Variants of a minibinder against bacterial ribonuclease P protein

The target is the protein component of bacterial ribonuclease P.

Target sequence: MRLVASRRYPKRVRLCRRSEVARIFQHGSCKGLGLISIKYLISSCSESRFLVTVSKRAGNAPSRNRLKRLLREAIRHHQHQICQPVDVCFMITKKPQRPVEQTYIESSVHQAFQFLNAQTAED

Starting binder sequence: SVNKEIDRRTAELMARLGGADLSDPKQLAEVIEGMIDILLLMFDIKDTPAMRQKMFNEILEEQRKGGFKSVKNFFEYIVVMMDMNQ

Co-folded model of the target and the binder:
Amino acid sequence: MRLVASRRYPKRVRLCRRSEVARIFQHGSCKGLGLISIKYLISSCSESRFLVTVSKRAGNAPSRNRLKRLLREAIRHHQHQICQPVDVCFMITKKPQRPVEQTYIESSVHQAFQFLNAQTAED
Amino acid sequence: SVNKEIDRRTAELMARLGGADLSDPKQLAEVIEGMIDILLLMFDIKDTPAMRQKMFNEILEEQRKGGFKSVKNFFEYIVVMMDMNQ
Repeated sequence: MRLVASRRYPKRVRLCRRSEVARIFQHGSCKGLGLISIKYLISSCSESRFLVTVSKRAGNAPSRNRLKRLLREAIRHHQHQICQPVDVCFMITKKPQRPVEQTYIESSVHQAFQFLNAQTAED
Repeated sequence: SVNKEIDRRTAELMARLGGADLSDPKQLAEVIEGMIDILLLMFDIKDTPAMRQKMFNEILEEQRKGGFKSVKNFFEYIVVMMDMNQ
């Protein structure tokens, strides 16, 4: 057990259990946002939780790790905008057509949270 | 290329079996076998009868959780689960 991983665990903002992911796919909805797509569901917890997955089709390990890092940073930066807790799986399932810039990822995640707010505002 | 073959096979699976009834054992088996063909390529897994049986049993157990909306949704779920384990 690593001390750094311990401080981030339990991962209050990360989805990491199979059952939690299964619920999103069983009961959730999807939205395409260009390279990024999301599957999402209103959270059963008081806080939003996120999973980031980047398909092996998207590139080699360094490239996939960079994309994951960019997504996680963008989520951390924008998650305060969420009005109601959501469970969201952010996915990149295709190879990018060109090098992916940080600003593209930031914009896509911003759009995702604006969309999610619109979906949950009608409570 | 391998990615083009994966895309072609995925499109064929969805065209032929996208509307399959996952509660029907014969249709489910056909879907799972089609998925395995793609997953072996996607994850660079050696194609052996033993591996196919292992994957079939594991995917079948995931389907038994129920409630997956469509073949496409179920396939995406399996891909995400396998990606998480990498």

Nothing here has been measured: the structures and the effects on binding are all computed predictions.

1. Does the M42F and F68Y variant bind more tightly or more loosely than its parent, the starting design? Result: Neither; it is predicted to bind about as well. In a binder loop, Tyr68 rests against target Phe25 and Gln26 just as Phe68 does. On helix 2, Phe42 leans on target Arg57, whereas Met42 only grazes Lys56. The binder shifts, and its Lys69 loses a hydrogen bond to the target's Gly28 backbone. Neither mutation is kept.

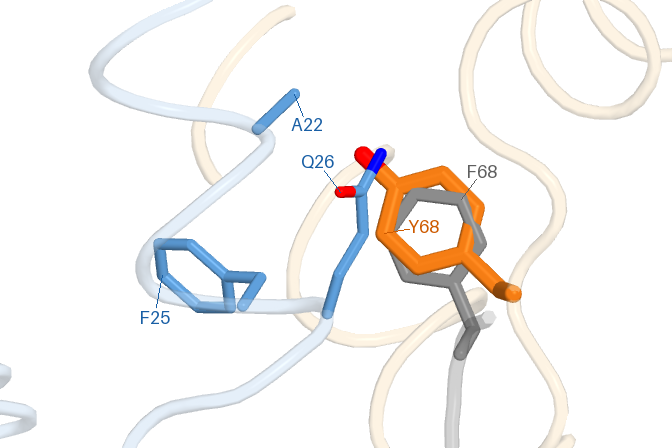
F68Y beside target Ala22, Phe25 and Gln26, with the old side chain in gray, the new one in orange and target residues in blue. In every panel, a dashed line is a polar contact in that particular model; the text goes by what most predictions agree on, which may be fewer bonds.

2. Are I6V and V80M likely to reinforce the interaction? Result: No, they likely leave it as it is. On helix 1, both Ile6 and Val6 only brush target Arg57. On helix 4, Met80 keeps the valine's contacts with target Phe25 and Thr53 but trades Cys89 for Val21. The binder moves, gaining contacts with target Ala22, Gln26 and Arg57 while losing others with Val21 and Gly28. These changes may cancel out, and the parent stays.

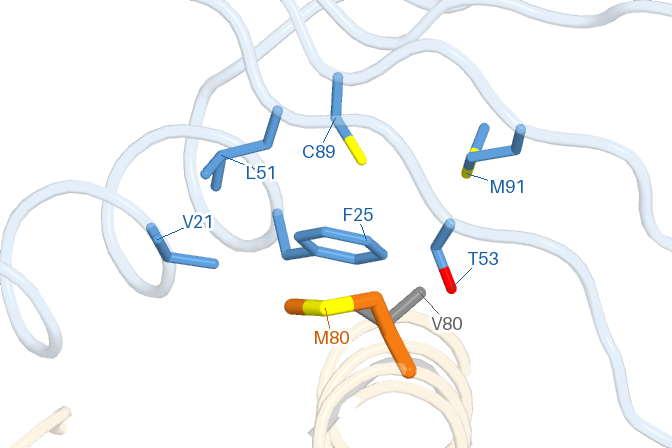
V80M among target Val21, Phe25, Thr53 and Cys89.

3. Weaker or stronger: the binder with F68D and E76F? Result: Much weaker, by prediction, with no reliable placement on the target. In the parent, loop residue Phe68 lies against target Phe25 and Gln26, and Glu76 on helix 4 forms a salt bridge with target Lys39. The variant puts a charge at a packing site and removes one from an ion pair; either could account for the loss.

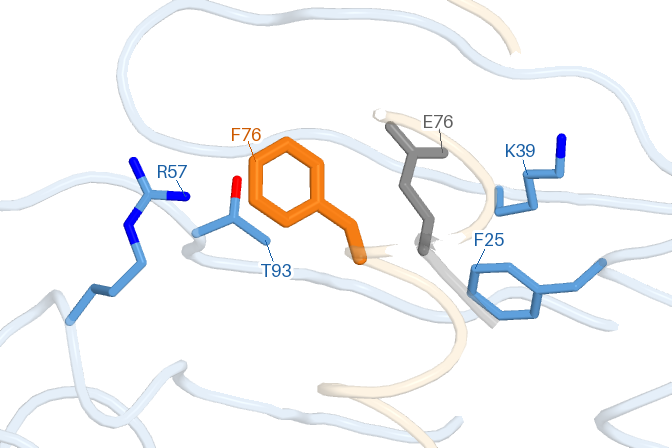
E76F with target Phe25, Lys39, Arg57 and Thr93.

4. Could D7E and G67Y weaken the interaction? Result: Unlikely; it is expected to stay similar. Asp7 on helix 1 forms a salt bridge with target Arg57, while the longer Glu7 makes only glancing contact, so this bridge seems dispensable here. In the binder's loop, Tyr67 hardly engages target Gln26, much like the glycine it replaces. The parent is unchanged.

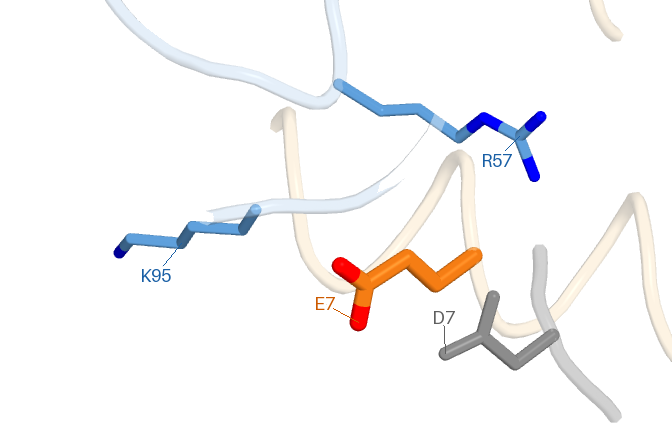
D7E near target Arg57 and Lys95.

5. Is binding tighter or looser with E62D and N73Y? Result: Far looser in the prediction, which finds no dependable bound arrangement. The parent's Asn73, on helix 4, hydrogen-bonds to the backbone of target Phe25, and a bulky tyrosine may not fit so close to the main chain. Glu62 on helix 3 has no consistent target contact in this parent, but the pairing leaves the responsibility unresolved.

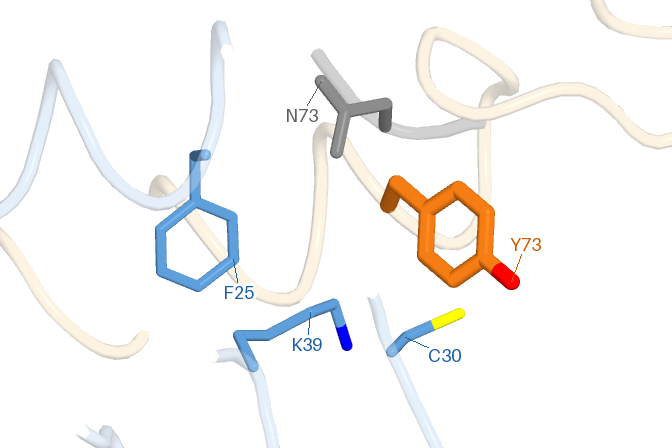
N73Y alongside target Phe25, Cys30 and Lys39.

6. Is the interaction likely to be reinforced by N3R and D7E? Result: No, it is predicted to be severely undermined, and the binder's position becomes uncertain. On the parent's helix 1, Asn3 skims target Arg57 and Asp7 pairs with its charge. Since D7E is tolerated in variant 4, suspicion falls on Arg3, which may repel that target arginine, although the combination could also matter.

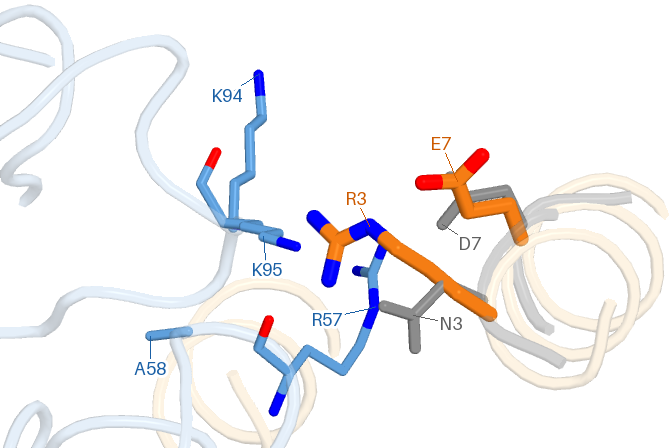
N3R and D7E overlaid on the parent's pose, near target Arg57, Lys94 and Lys95.

7. Weaker or stronger: the binder with E76K alone? Result: Much weaker, as modelled, and no convincing complex emerges. This helix 4 mutation reverses the charge of the residue that forms a salt bridge with target Lys39. An attraction presumably becomes a repulsion, which argues for keeping an acid here and agrees with variant 3, where the glutamate is also lost.

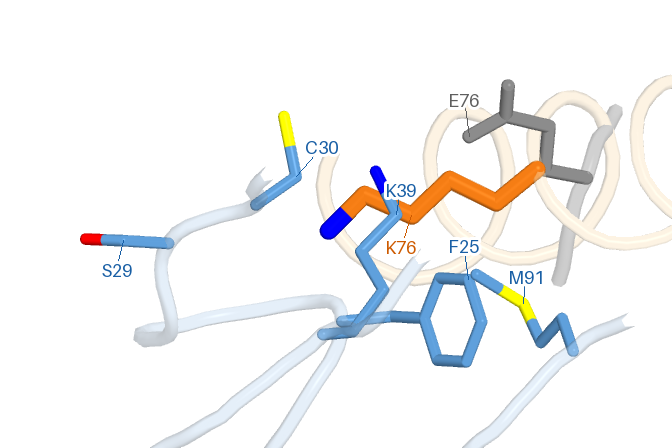
E76K overlaid on the parent's pose, with target Phe25, Cys30 and Lys39.

8. Could Y77A and V80I weaken the interaction? Result: Yes, the predicted weakening is large, leaving no well-defined binding mode. On the parent's helix 4, Tyr77 covers target Val21, Ala22 and Phe25, while Val80 meets Phe25, Thr53 and Cys89. Alanine probably leaves much of this nonpolar patch uncovered. Isoleucine is the milder change, but its share of the effect is unknown.

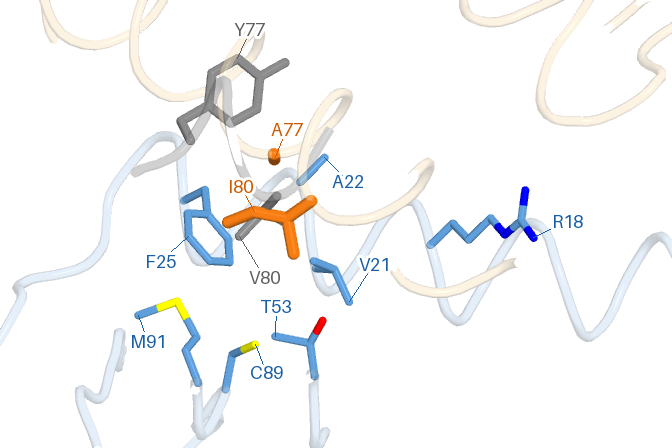
Y77A and V80I with target Val21, Ala22, Phe25, Thr53 and Cys89.

9. Does the E62R and Q86F variant hold the target more tightly or more loosely than the parent? Result: Far more loosely, according to the prediction, which cannot place it with confidence. The parent's contacts do not explain this: Glu62 on helix 3 has no stable target partner, and the terminal Gln86 only grazes target Lys56. Added positive charge might suit this basic target poorly, but that is conjecture.

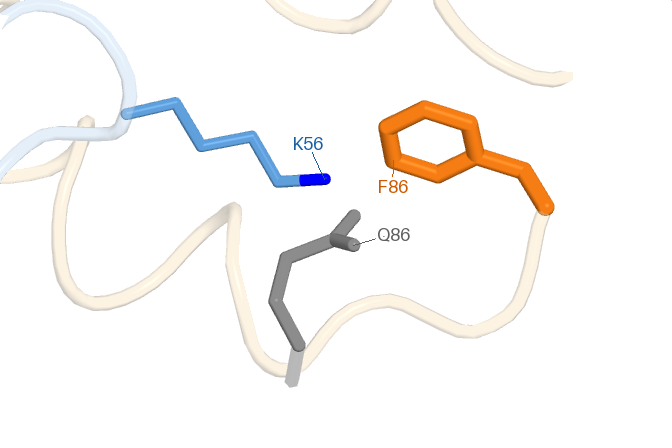
Q86F overlaid on the parent's pose, beside target Lys56.

10. Are V80F and M84L likely to reinforce the interaction? Result: Yes, the predicted gain is large. On helix 4, Phe80 retains the valine's contacts with target Phe25, Thr53 and Cys89 and also reaches Val21, Leu51 and Met91. Leu84 sits against target Leu51 and Thr53, whereas Met84 meets Cys16, Val21 and Leu51. The binder shifts, bringing its Asn3 and Ile6 onto target Arg57 and giving up the hydrogen bond to target Gly28. The ring plausibly fills the hydrophobic space between the target's helix and strands, though neither mutation is tested alone. This variant becomes the parent.

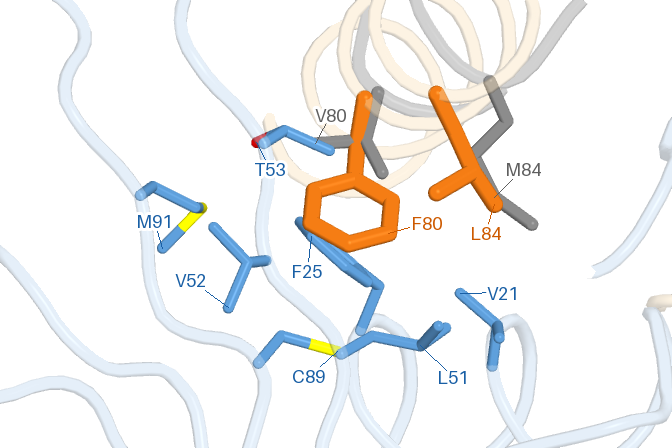
V80F and M84L among target Val21, Phe25, Leu51, Thr53, Cys89 and Met91.

11. Weaker or stronger: the new parent with E62Q and F80N? Result: Much weaker by prediction, with no trustworthy docked position. Small, polar asparagine seems a poor substitute for Phe80 among the target's hydrophobic side chains. In this parent, Glu62 also forms a salt bridge with target Arg18, which neutral glutamine cannot reproduce. Both losses may contribute.

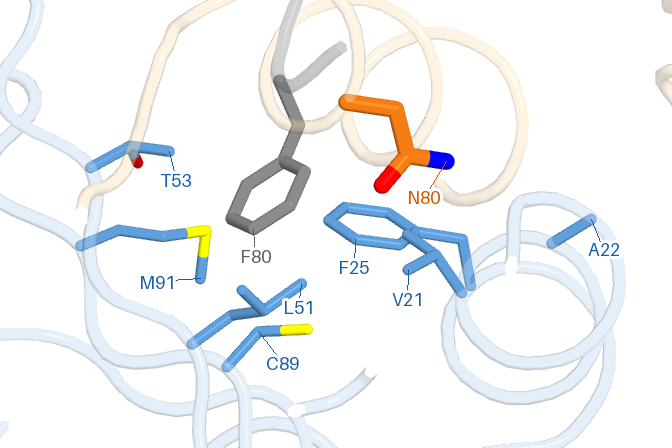
F80N overlaid on the parent's pose, among target Val21, Phe25, Leu51 and Met91.

12. Could N3E and M42E weaken the interaction? Result: Unlikely; predicted binding stays similar. On helix 1, Glu3 gives up the hydrogen bonds that Asn3 makes to target Arg57. On helix 2, Glu42 only brushes target Lys56 and Arg57, whereas Met42 packs against the arginine. Binder Ile6 also leaves that arginine, while binder Gln86 settles against target Lys56. General attraction between the new acids and this basic loop may offset the lost contacts. Neither mutation is kept.

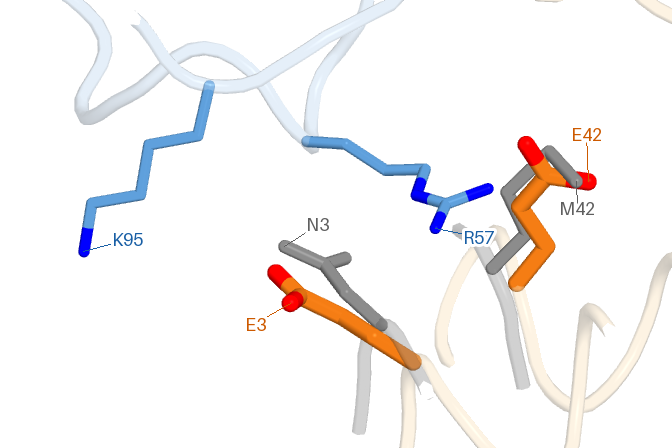
N3E and M42E near target Arg57 and Lys95.

13. Does F43E make binding tighter or looser? Result: Tighter than the parent, in the prediction. This helix 2 position makes a backbone hydrogen bond to target Lys56 with either side chain, and binder Gln86 now rests on that lysine too. The Gln86 contact also appears in variant 12 without a net benefit, so a negative charge near the lysine may be the better explanation, although no salt bridge is seen. F43E is carried forward.

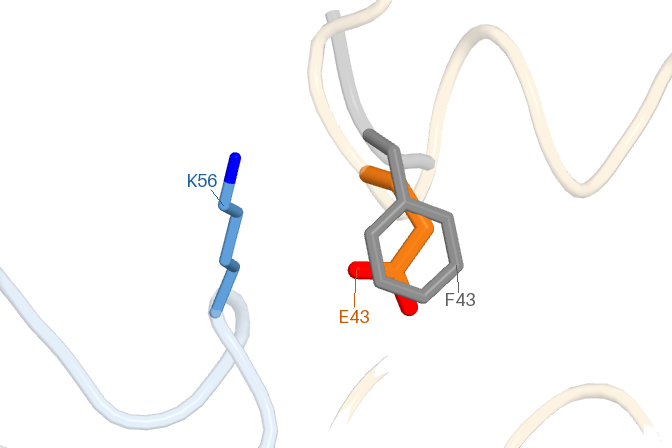
F43E beside target Lys56.

14. Is the interaction likely to be reinforced by M42Q? Result: No, it is likely unchanged. On helix 2, Gln42 lies against target Arg57 as Met42 does. The two side chains have similar reach, and this contact apparently accepts a polar residue as readily as a nonpolar one. The parent keeps its methionine.

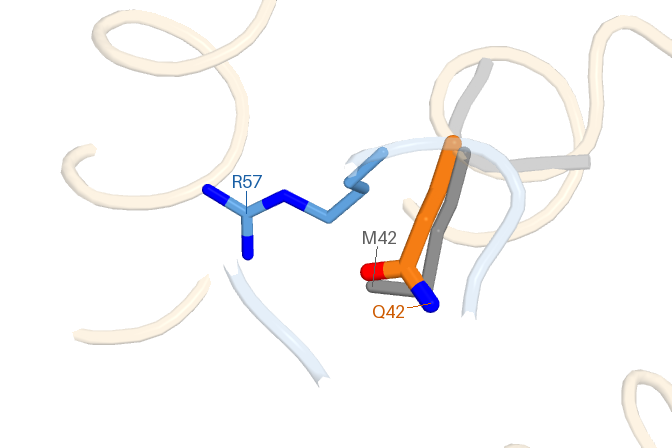
M42Q beside target Arg57.

15. Weaker or stronger: the binder with N85T? Result: Neither, as modelled. At the end of helix 4, neither Asn85 nor Thr85 keeps up a contact with the target, so exchanging these small polar residues probably alters little at the interface. The mutation is dropped.

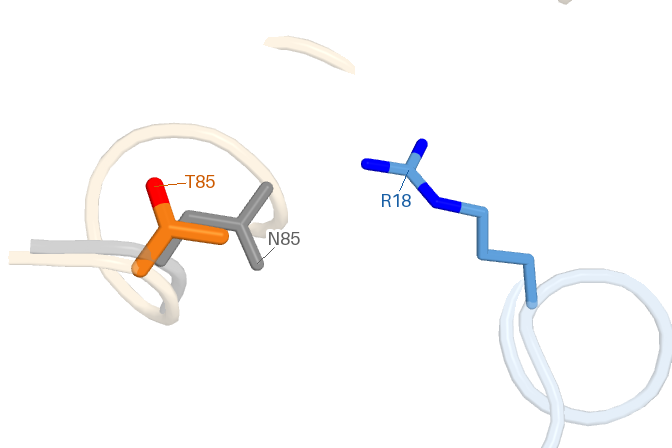
N85T with target Arg18.

16. Could M42Q and G66F weaken the interaction? Result: Unlikely; they are predicted to strengthen it. At the end of helix 3, Phe66 preserves the glycine's backbone hydrogen bond to target Gln26 and adds packing against Arg18, Ser19 and Ala22. Gln42 maintains the methionine's contact with target Arg57. Elsewhere, binder Asn3 packs against that arginine, binder Met51 meets target Leu3, and binder Lys54 hydrogen-bonds to the target's Met1 backbone. Because M42Q alone is neutral in variant 14, G66F likely drives the gain, perhaps by covering helix surface that glycine cannot reach. Both mutations are kept.

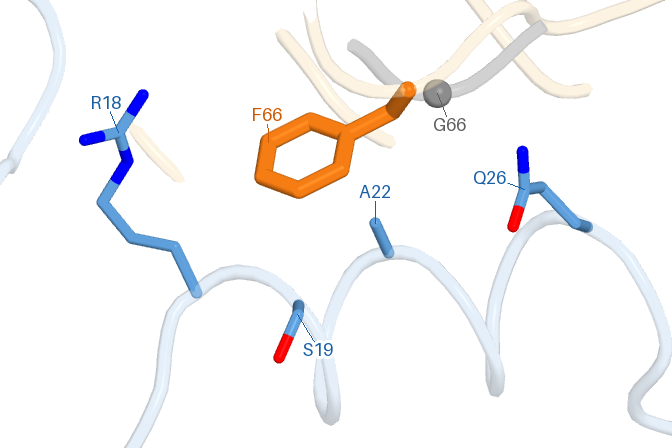
G66F with target Arg18, Ser19, Ala22 and Gln26.

Variant 16 is the best design overall. It carries M42Q, F43E, G66F, V80F and M84L, has a confidently modelled interface, and ranks far above the starting design in predicted binding.

Final binder sequence: SVNKEIDRRTAELMARLGGADLSDPKQLAEVIEGMIDILLLQEDIKDTPAMRQKMFNEILEEQRKFGFKSVKNFFEYIVFMMDLNQ

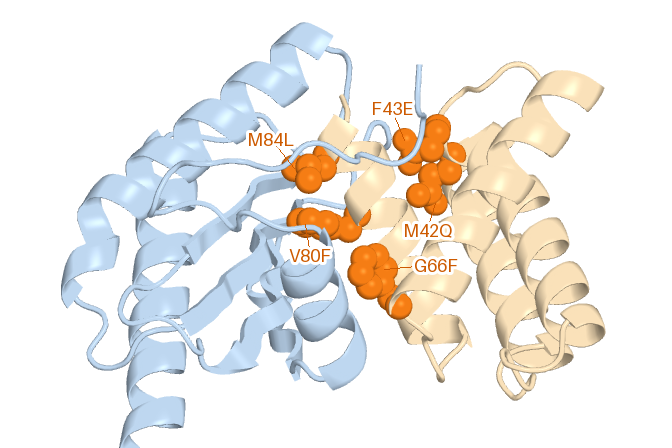
The whole final complex, with the target in pale blue, the binder in pale orange and the side chains that differ from the start as orange spheres.

What does this target want from a binder? The predictions favor a hydrophobic center on binder helix 4. Its Tyr77 covers target Val21, Ala22 and Phe25, while Phe80 and Leu84 together extend the packing across the target's strands at Leu51, Thr53, Cys89 and Met91. Aromatic rings at binder positions 66 and 68 cover more of the target helix between Arg18 and Gln26.

Around that center, the predictions favor acidic and neutral polar residues facing the target's basic ones. Binder Glu76 pairs with target Lys39, binder Glu62 with target Arg2 and Arg18, and glutamate is preferred to phenylalanine at binder position 43, near target Lys56. Binder Asn73 and Glu58 add hydrogen bonds to the target's backbone. Binder position 42 appears tolerant, and the rings tried there and at position 67 bring no evident benefit.

The clearest change to avoid is a positive charge at binder position 76. Paired mutations also suggest, less certainly, avoiding arginine at 3, aspartate at 68, tyrosine at 73, alanine at 77 and asparagine at 80. Every variant that replaces Glu62 is predicted to be far worse, so keeping it is prudent, even though it is never changed alone.